Interviewer: What is the target, and where does the binder sit?

Designer: It is a ubiquitin-like domain-containing protein from the plant group Pentapetalae, possibly just one domain of it. An 85-residue minibinder covers a site made mostly of loops, with some strand and helix residues. Every structure and outcome here is computed, not measured in an assay.

Interviewer: The target sequence is: MCNAMKVVVQNLTGTLFYIQVDNDATVEDLKKEIEAQQKLPCDRLILALHVDYRPLKKIEEEKASLIDCGVQDGSHLYLFFNPIDDDFKDHFMLTWPDFHLD

The starting binder, our first baseline, is: SPPSPYYLIYYREENKDGSETILEIPLSKNEIIAFPFVFKDNILVGEKPVTVDELKKMFGGLSDEELVEKLEKIAKKQGVLFPQQ

Co-folded model of the target and the binder:
């Protein structure tokens, strides 16, 4: 019997939910489970891992196992979304300030 | 704490130094607050809340009403709706 892990997934505005996956699950598997449970578009999901006192780290490698990314039972994952790229041309008037100040 | 938003709008930009900025814009009836998150090598390195006035400038100097209309249109096309209680 495979052991499962339960992770906490939240956005930064406070919405929080739990997802259970097999311990050998990949990042892709987690995103698909989030879509199935929460009806969020899995192809737009960006996940970032919170580890203790370290800055958030995005998890981009879809085929990587969650454990290899440092995800374990009880881990906290923060959720962001990619925009729909084709609609970005309707937003070309956005002038983004330079947030790189160092 | 602010109320949960009805829509979340996302904007993403690759900066010249190879870092990425993800802007999260919660849209609710009573307020607009934008949260930029800057990632370098997938590590969060910076964040600075964006005021409404700064956001208006980013959209080319919109009025409050024009900003709300613009954000509502974007939210309907690409916003992510979270269920509310």
């Amino acid at each position: 019997m495979c052991n499962a892990m339960k992770v906490v997934v939240q956005n930064l505005t406070g919405t929080l939910f739990y997802i259970q996956v097999d311990n050998d699950a990949t990042v892709e598997d987690l995103k698909k489970e989030i879509e199935a449970q929460q009806k969020l578009p899995c192809d737009r999901l960006i996940l970032a891992l919170h580890v203790d006192y370290r800055p958030l780290k995005k998890i981009e490698e879809e085929k990587a196992s969650l454990i290899d990314c440092g995800v374990q039972d009880g881990s906290h994952l923060y959720l962001f979304f990619n925009p729909i790229d084709d609609d970005f041309k309707d937003h070309f008037m956005l002038t983004w300030p330079d947030f790189h100040l160092d | 704490s602010p109320p949960s938003p009805y829509y979340l709008i996302y904007y993403r930009e690759e900066n010249k130094d190879g870092s990425e900025t993800i802007l999260e814009i919660p849209l609710s009836k009573n307020e607009i607050i934008a949260f930029p998150f800057v990632f370098k090598d997938n590590i969060l390195v910076g964040e600075k809340p964006v005021t409404v006035d700064e956001l208006k400038k980013m959209f080319g100097g919109l009025s409050d009403e024009e900003l709300v209309e613009k954000l509502e249109k974007i939210a309907k096309k690409q916003g992510v709706l979270f269920p509310q209680q």

Is P to A at binder position 36 expected to keep, gain or lose binding?

Designer: Likely to lose it, so the baseline stays. P36, in strand 3, rests against target W96 and F99. The alanine variant has no reliable placement, which suggests that the proline ring helps seat those aromatics or shape the strand.

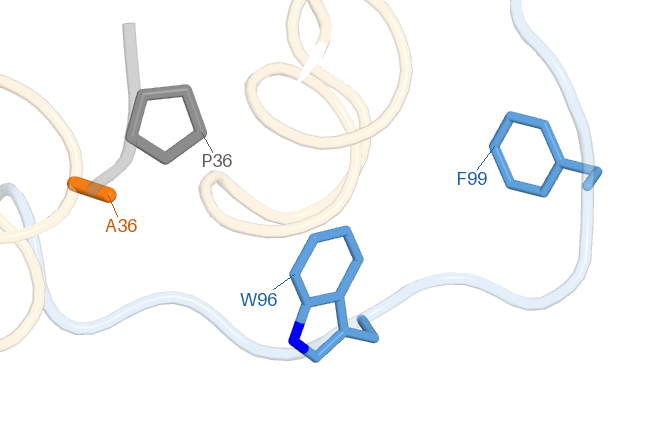
P to A at position 36 near target W96 and F99, with the old side chain gray, the new one orange and target residues blue. Only one of the repeated predictions is pictured each time, with dashes for its possible hydrogen bonds; the description keeps to bonds found in a majority of the models.

Interviewer: Would you keep or drop K to R at position 48?

Designer: Either way; predicted binding hardly shifts, and the baseline stays. This loop lysine has no steady partner, while arginine reaches target P97, apparently to little effect.

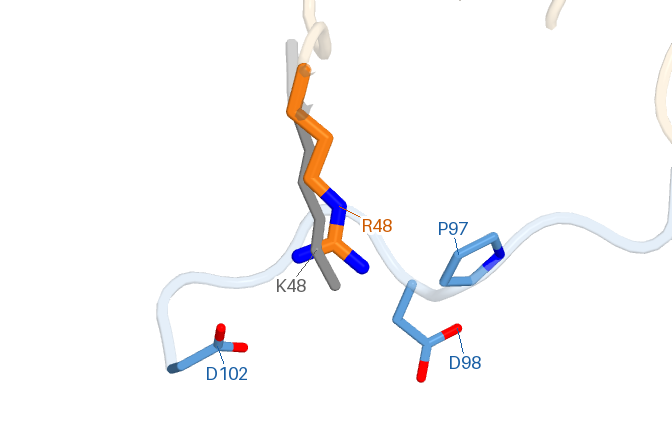
K to R at position 48, with target P97, D98 and D102.

Interviewer: Do P to E at position 5, E to K at 13 and P to A at 36 strengthen or weaken the complex?

Designer: They are predicted to weaken it. Binder P5 has no steady contact, but E13 and P36 both meet target W96. The variant's placement is uncertain, and the alanine, already harmful alone, may be explanation enough.

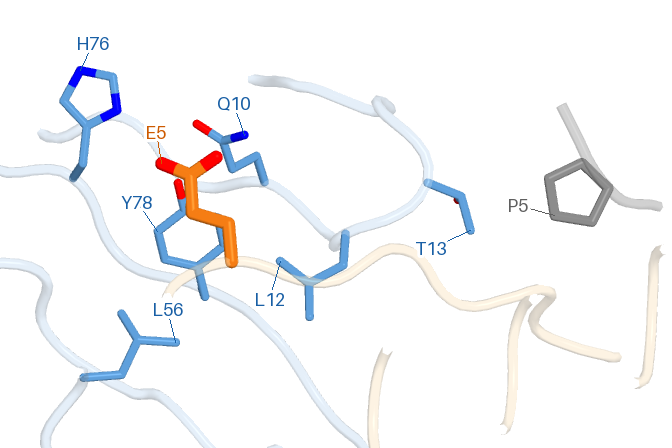
P to E at position 5, overlaid on the earlier pose near target L12 and T13.

Interviewer: What is expected from R to M at position 12, N to Y at 42 and L to Y at 44?

Designer: A likely loss of binding. Binder R12 lies against target P83, while N42 and L44 form backbone hydrogen bonds with target K58 and L56. Bulky tyrosines might disturb that pairing, but no dependable pose shows it.

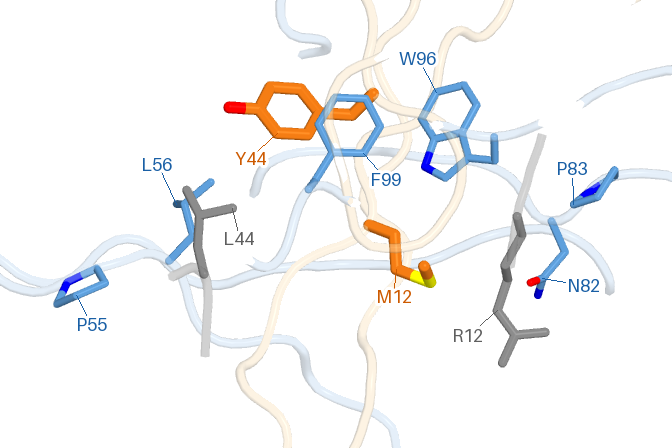
R to M at position 12 and L to Y at 44, overlaid on the earlier pose near target L56 and P83.

Interviewer: Would you keep Y to A at position 11, R to T at 12 and T to S at 21?

Designer: Drop them; predicted binding suffers. In the baseline, Y11 contacts target F88, L94 and W96, R12 meets target P83, and T21 meets target W96 and F99. Shrinking these strand residues probably removes packing surface, though the new arrangement is unclear.

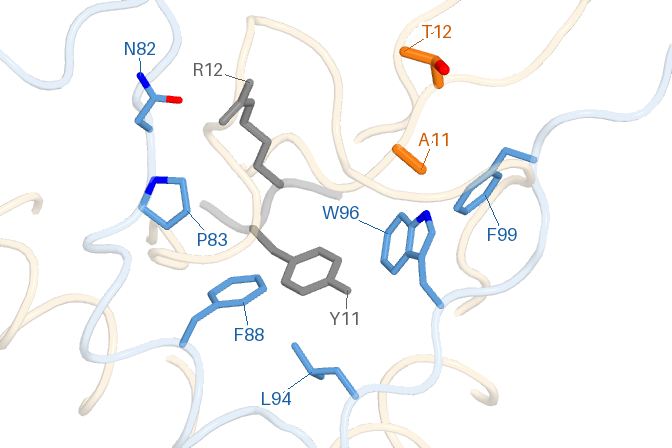
R to T at position 12 and Y to A at 11, overlaid on the earlier pose near target P83, L94 and W96.

Interviewer: Is the complex stronger or weaker with E to S at position 13, I to L at 22, L to M at 44 and K to P at 70?

Designer: Weaker in the prediction, with no trustworthy pose. Binder E13, I22 and L44 contact target W96, F80 and L56 respectively. K70 only grazes target H91, but proline could disrupt its helix. No single mutation can be blamed.

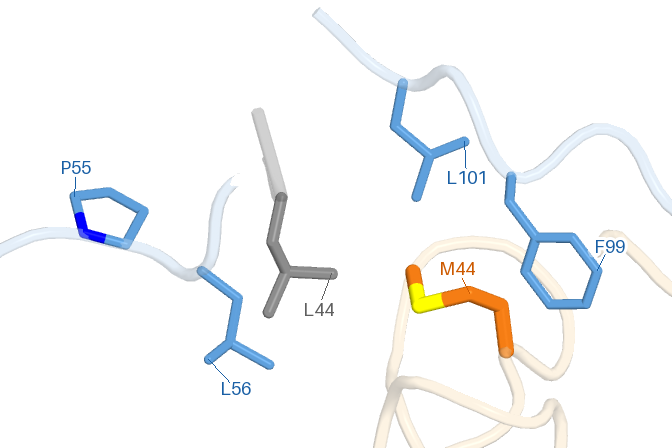
L to M at position 44, overlaid on the earlier pose near target P55 and L56.

Interviewer: How should binding respond to F to L at position 39, N to R at 42 and F to I at 82?

Designer: It is likely to fall. F39 covers target K58 and F80, N42 meets target K58 and E60, and F82 sits among target N11, T15, L40 and F81. Losing broad aromatic faces may matter, but the variant cannot be placed reliably.

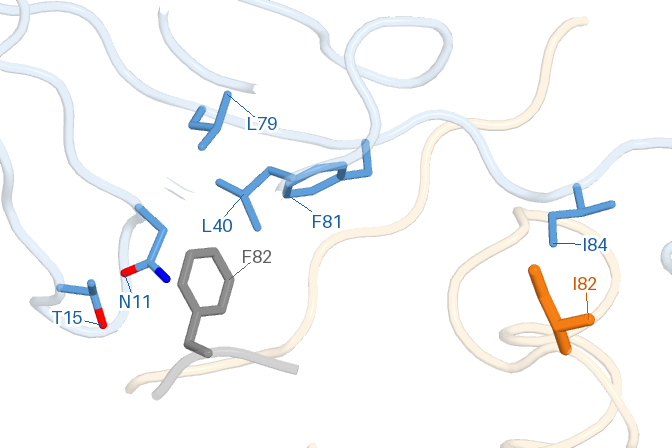
F to I at position 82, overlaid on the earlier pose near target T15, L40 and F81.

Interviewer: Keep or drop Y to F at position 11, E to R at 13 and K to R at 48?

Designer: Keep them; predicted binding improves greatly, making this the baseline. Without its hydroxyl, residue 11 retains target W96 and trades target F88 and L94 for F92. Residue 13 still lies against target W96, and R48 brushes target F99. Arginine may suit the tryptophan ring and nearby acidic target D98 better than glutamate does. R48 does little alone, and neither other mutation is isolated.

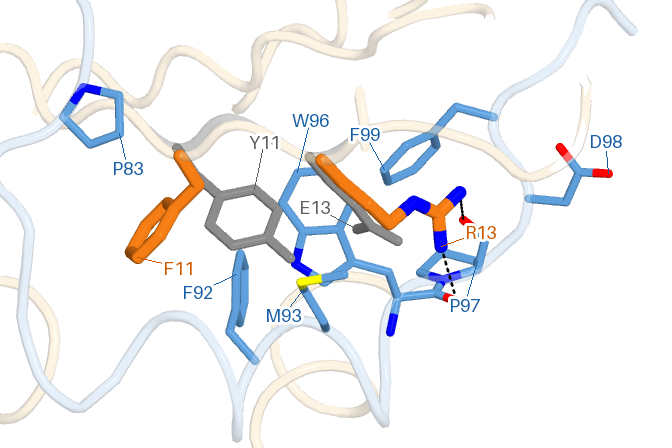
Y to F at position 11 and E to R at 13, with target F92, W96 and D98.

Interviewer: Does F to R at position 35 strengthen or weaken the complex?

Designer: It strengthens the modelled complex and joins the baseline. The strand 3 phenylalanine has no steady partner. Arginine lies against target L12 and hydrogen bonds to its backbone and to target T13. A long hydrogen-bond donor seems to suit this loop's oxygen atoms.

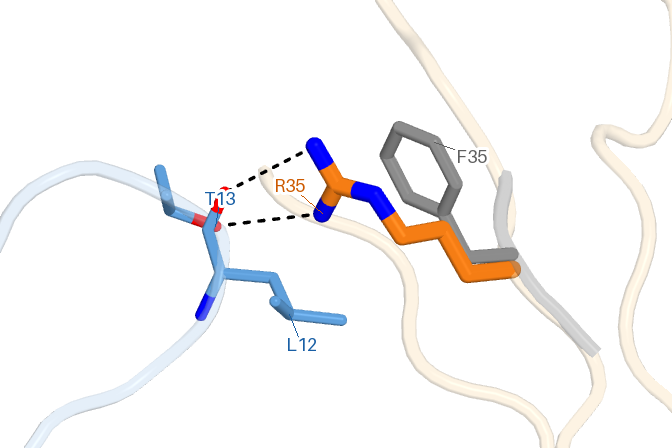
F to R at position 35, with target L12 and T13.

Interviewer: Should R to D at position 12, L to V at 44 and G to W at 46 keep, gain or lose binding?

Designer: They are likely to lose it. Residue 12 exchanges a hydrogen bond to target N82 for a salt bridge with target K89. V44 preserves the backbone pairing, and W46 reaches target L12 and F80. However, binder E20 loses its salt bridge with target K58, so the additions may not repay what they displace.

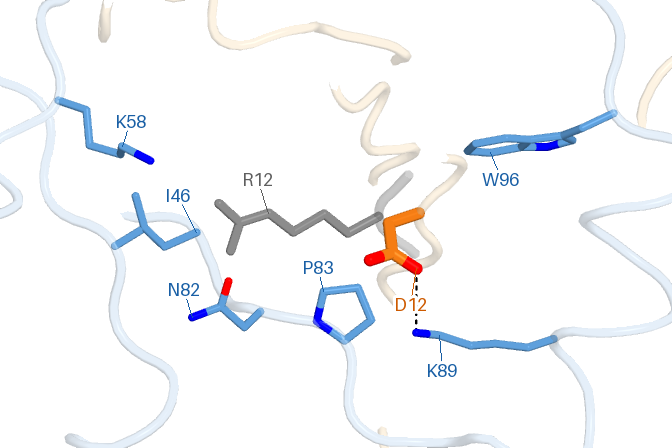
R to D at position 12, with target N82, P83 and K89.

Interviewer: Would you keep R to I at position 12?

Designer: Either way; computed binding is about level, so the baseline retains arginine. Isoleucine lies against target N82 and P83, giving up the hydrogen bond but removing a positive charge near target K58. Those effects may cancel.

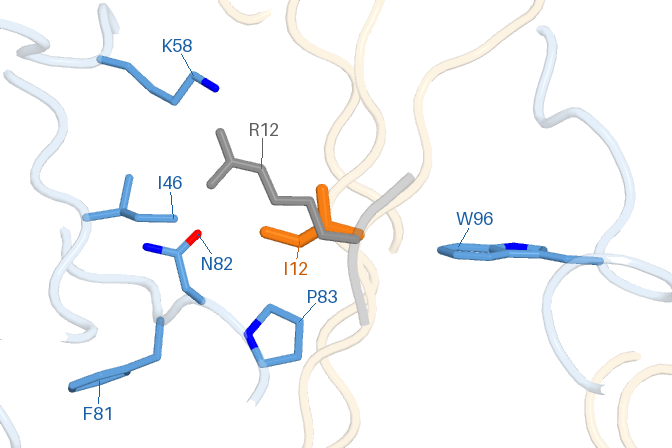
R to I at position 12, with target K58, N82 and P83.

Interviewer: Does I to V at position 22 strengthen or weaken the complex?

Designer: It is predicted to weaken it. This strand 2 isoleucine lightly touches target I46 and F81, while the shorter valine reaches only the latter. Binder R12 also loses its hydrogen bond to target N82. Such small changes don't fully explain the result.

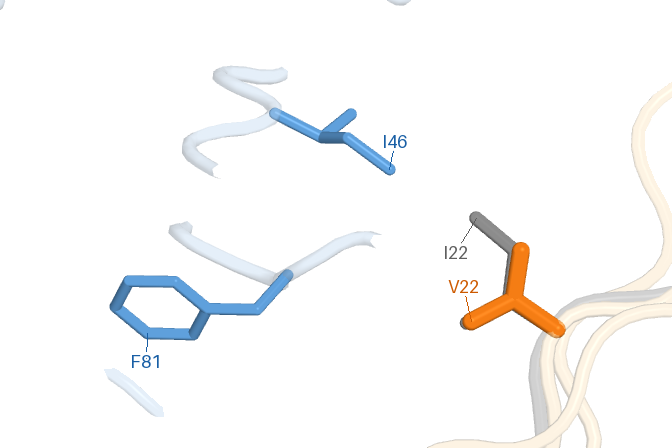
I to V at position 22, with target I46 and F81.

Interviewer: What is expected from R to I at position 12, P to V at 26, I to L at 74 and K to L at 77?

Designer: A likely gain in binding, and all enter the baseline. I12 again meets target N82 and P83, and V26 keeps proline's contact with target T13. In helix 2, residue 74 leaves target F88, while 77 still skims target I84. Elsewhere, binder I22 gains target F80, and binder N42 hydrogen bonds to target E60. Since I12 alone is neutral, the combination may improve the overall seating.

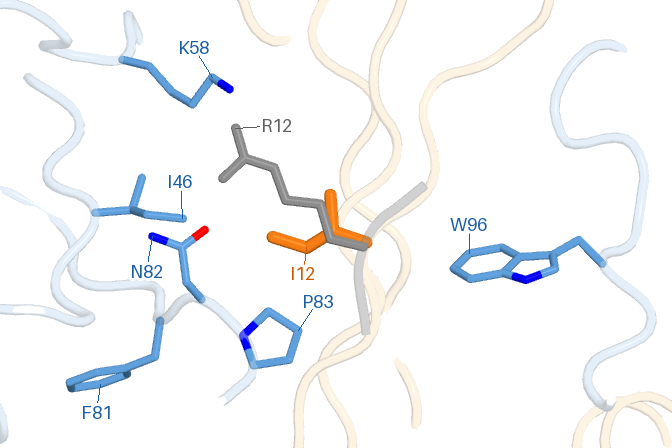
R to I at position 12, with target F81, N82 and P83.

Interviewer: Keep or drop I to Y at position 12, P to F at 36, F to Q at 39 and F to L at 59?

Designer: Drop them; predicted binding suffers badly, and no convincing pose emerges. The original residues contact target N82, P83, F99, K58, F80 and L94, so this round may disturb several patches at once.

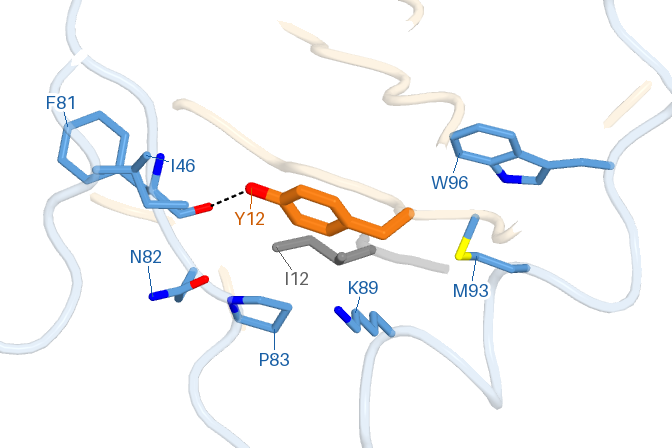
I to Y at position 12, with target N82, P83 and W96.

Interviewer: Do F to Q at position 39, L to N at 81 and F to I at 82 strengthen or weaken the complex?

Designer: They weaken the modelled complex greatly. Q39 hydrogen bonds to target K58 but leaves target F80. In strand 5, residue 81 stays marginal, while I82 loses target T15 and F81 and merely brushes target L40. Lost aromatic packing is again a plausible cause.

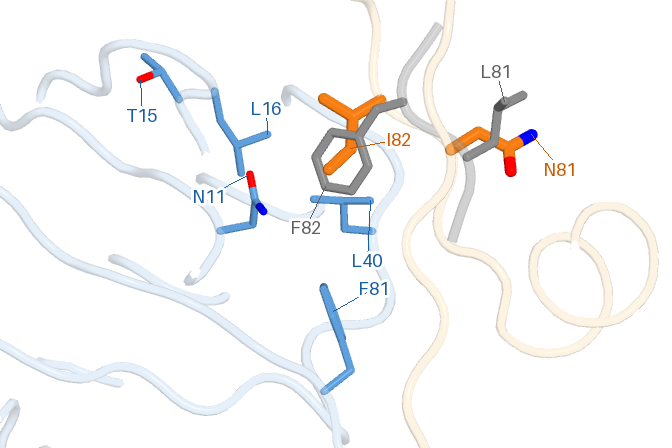
F to I at position 82 and L to N at 81, with target T15, L40 and F81.

Interviewer: Should V to Q at position 38, F to L at 59 and F to Y at 82 keep, gain or lose binding?

Designer: They are likely to lose a great deal. Q38 retains target F99 and adds a hydrogen bond to its backbone. But L59, in helix 1, loses target L94, and Y82 loses target F81. The hydrophobic losses may outweigh the new bond.

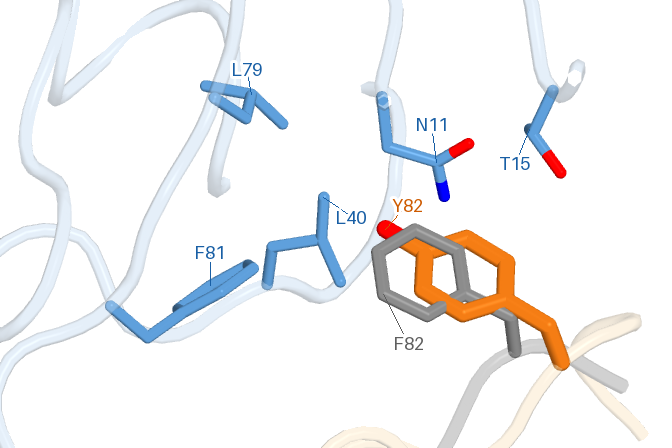
F to Y at position 82, with target T15, L40 and F81.

Interviewer: Would you keep F to M at position 37?

Designer: Either way; expected binding barely moves, and phenylalanine stays. Methionine holds target F80 but not L12. Binder I22 and F39 also lose target F80, and binder V26 loses target T13. The contacts don't explain this tolerance.

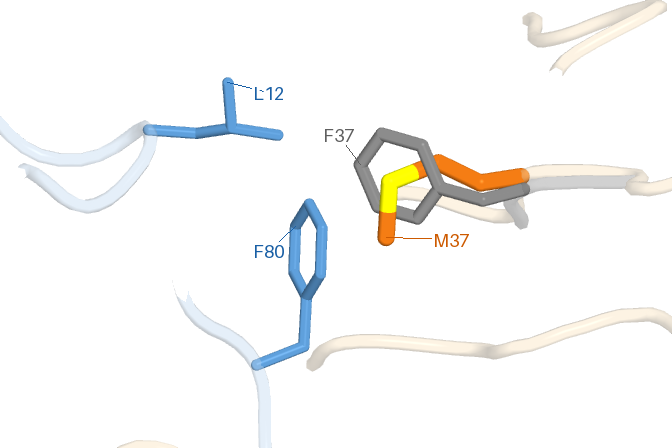
F to M at position 37, with target L12 and F80.

Interviewer: Which design is best overall?

Designer: The baseline from round 13, predicted to bind far better than the start. It carries F11, I12, R13, V26, R35, R48, L74 and L77.

Its sequence is: SPPSPYYLIYFIRENKDGSETILEIVLSKNEIIARPFVFKDNILVGERPVTVDELKKMFGGLSDEELVEKLEKLAKLQGVLFPQQ

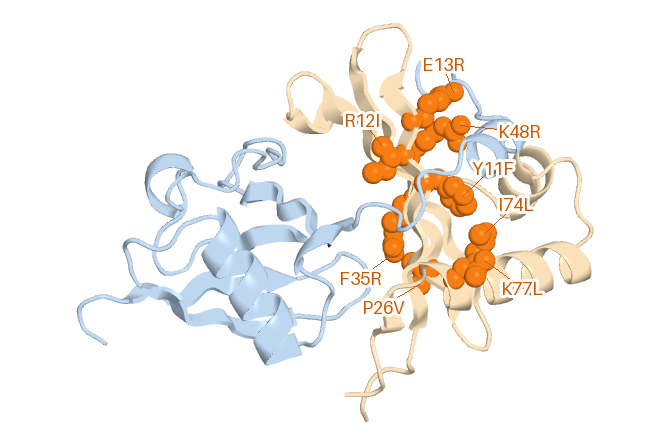
The final complex, with the target pale blue, the binder pale orange and side chains that differ from the start as orange spheres.

Interviewer: What does this target want from a binder?

Designer: The predictions favor hydrophobic cover for its aromatic patches. Binder F11, T21, L23, P36, V38, M58 and F59 surround target L94, W96 and F99, while binder Y10, I22, F37, F39 and F82 cover target F80 and F81. Around these, they favor arginine at 35 for hydrogen bonding, backbone pairing through 42 and 44, and, as part of a combination, arginine at 13. Position 12 tolerates arginine or isoleucine, and 37 accepts methionine.

They disfavor trimming P36 to alanine or I22 to valine. Replacing F39, F59 or F82 also looks risky, although that evidence comes only from combined mutations. Overall, the predictions favor adding polar contacts where the existing hydrophobic packing can stay intact.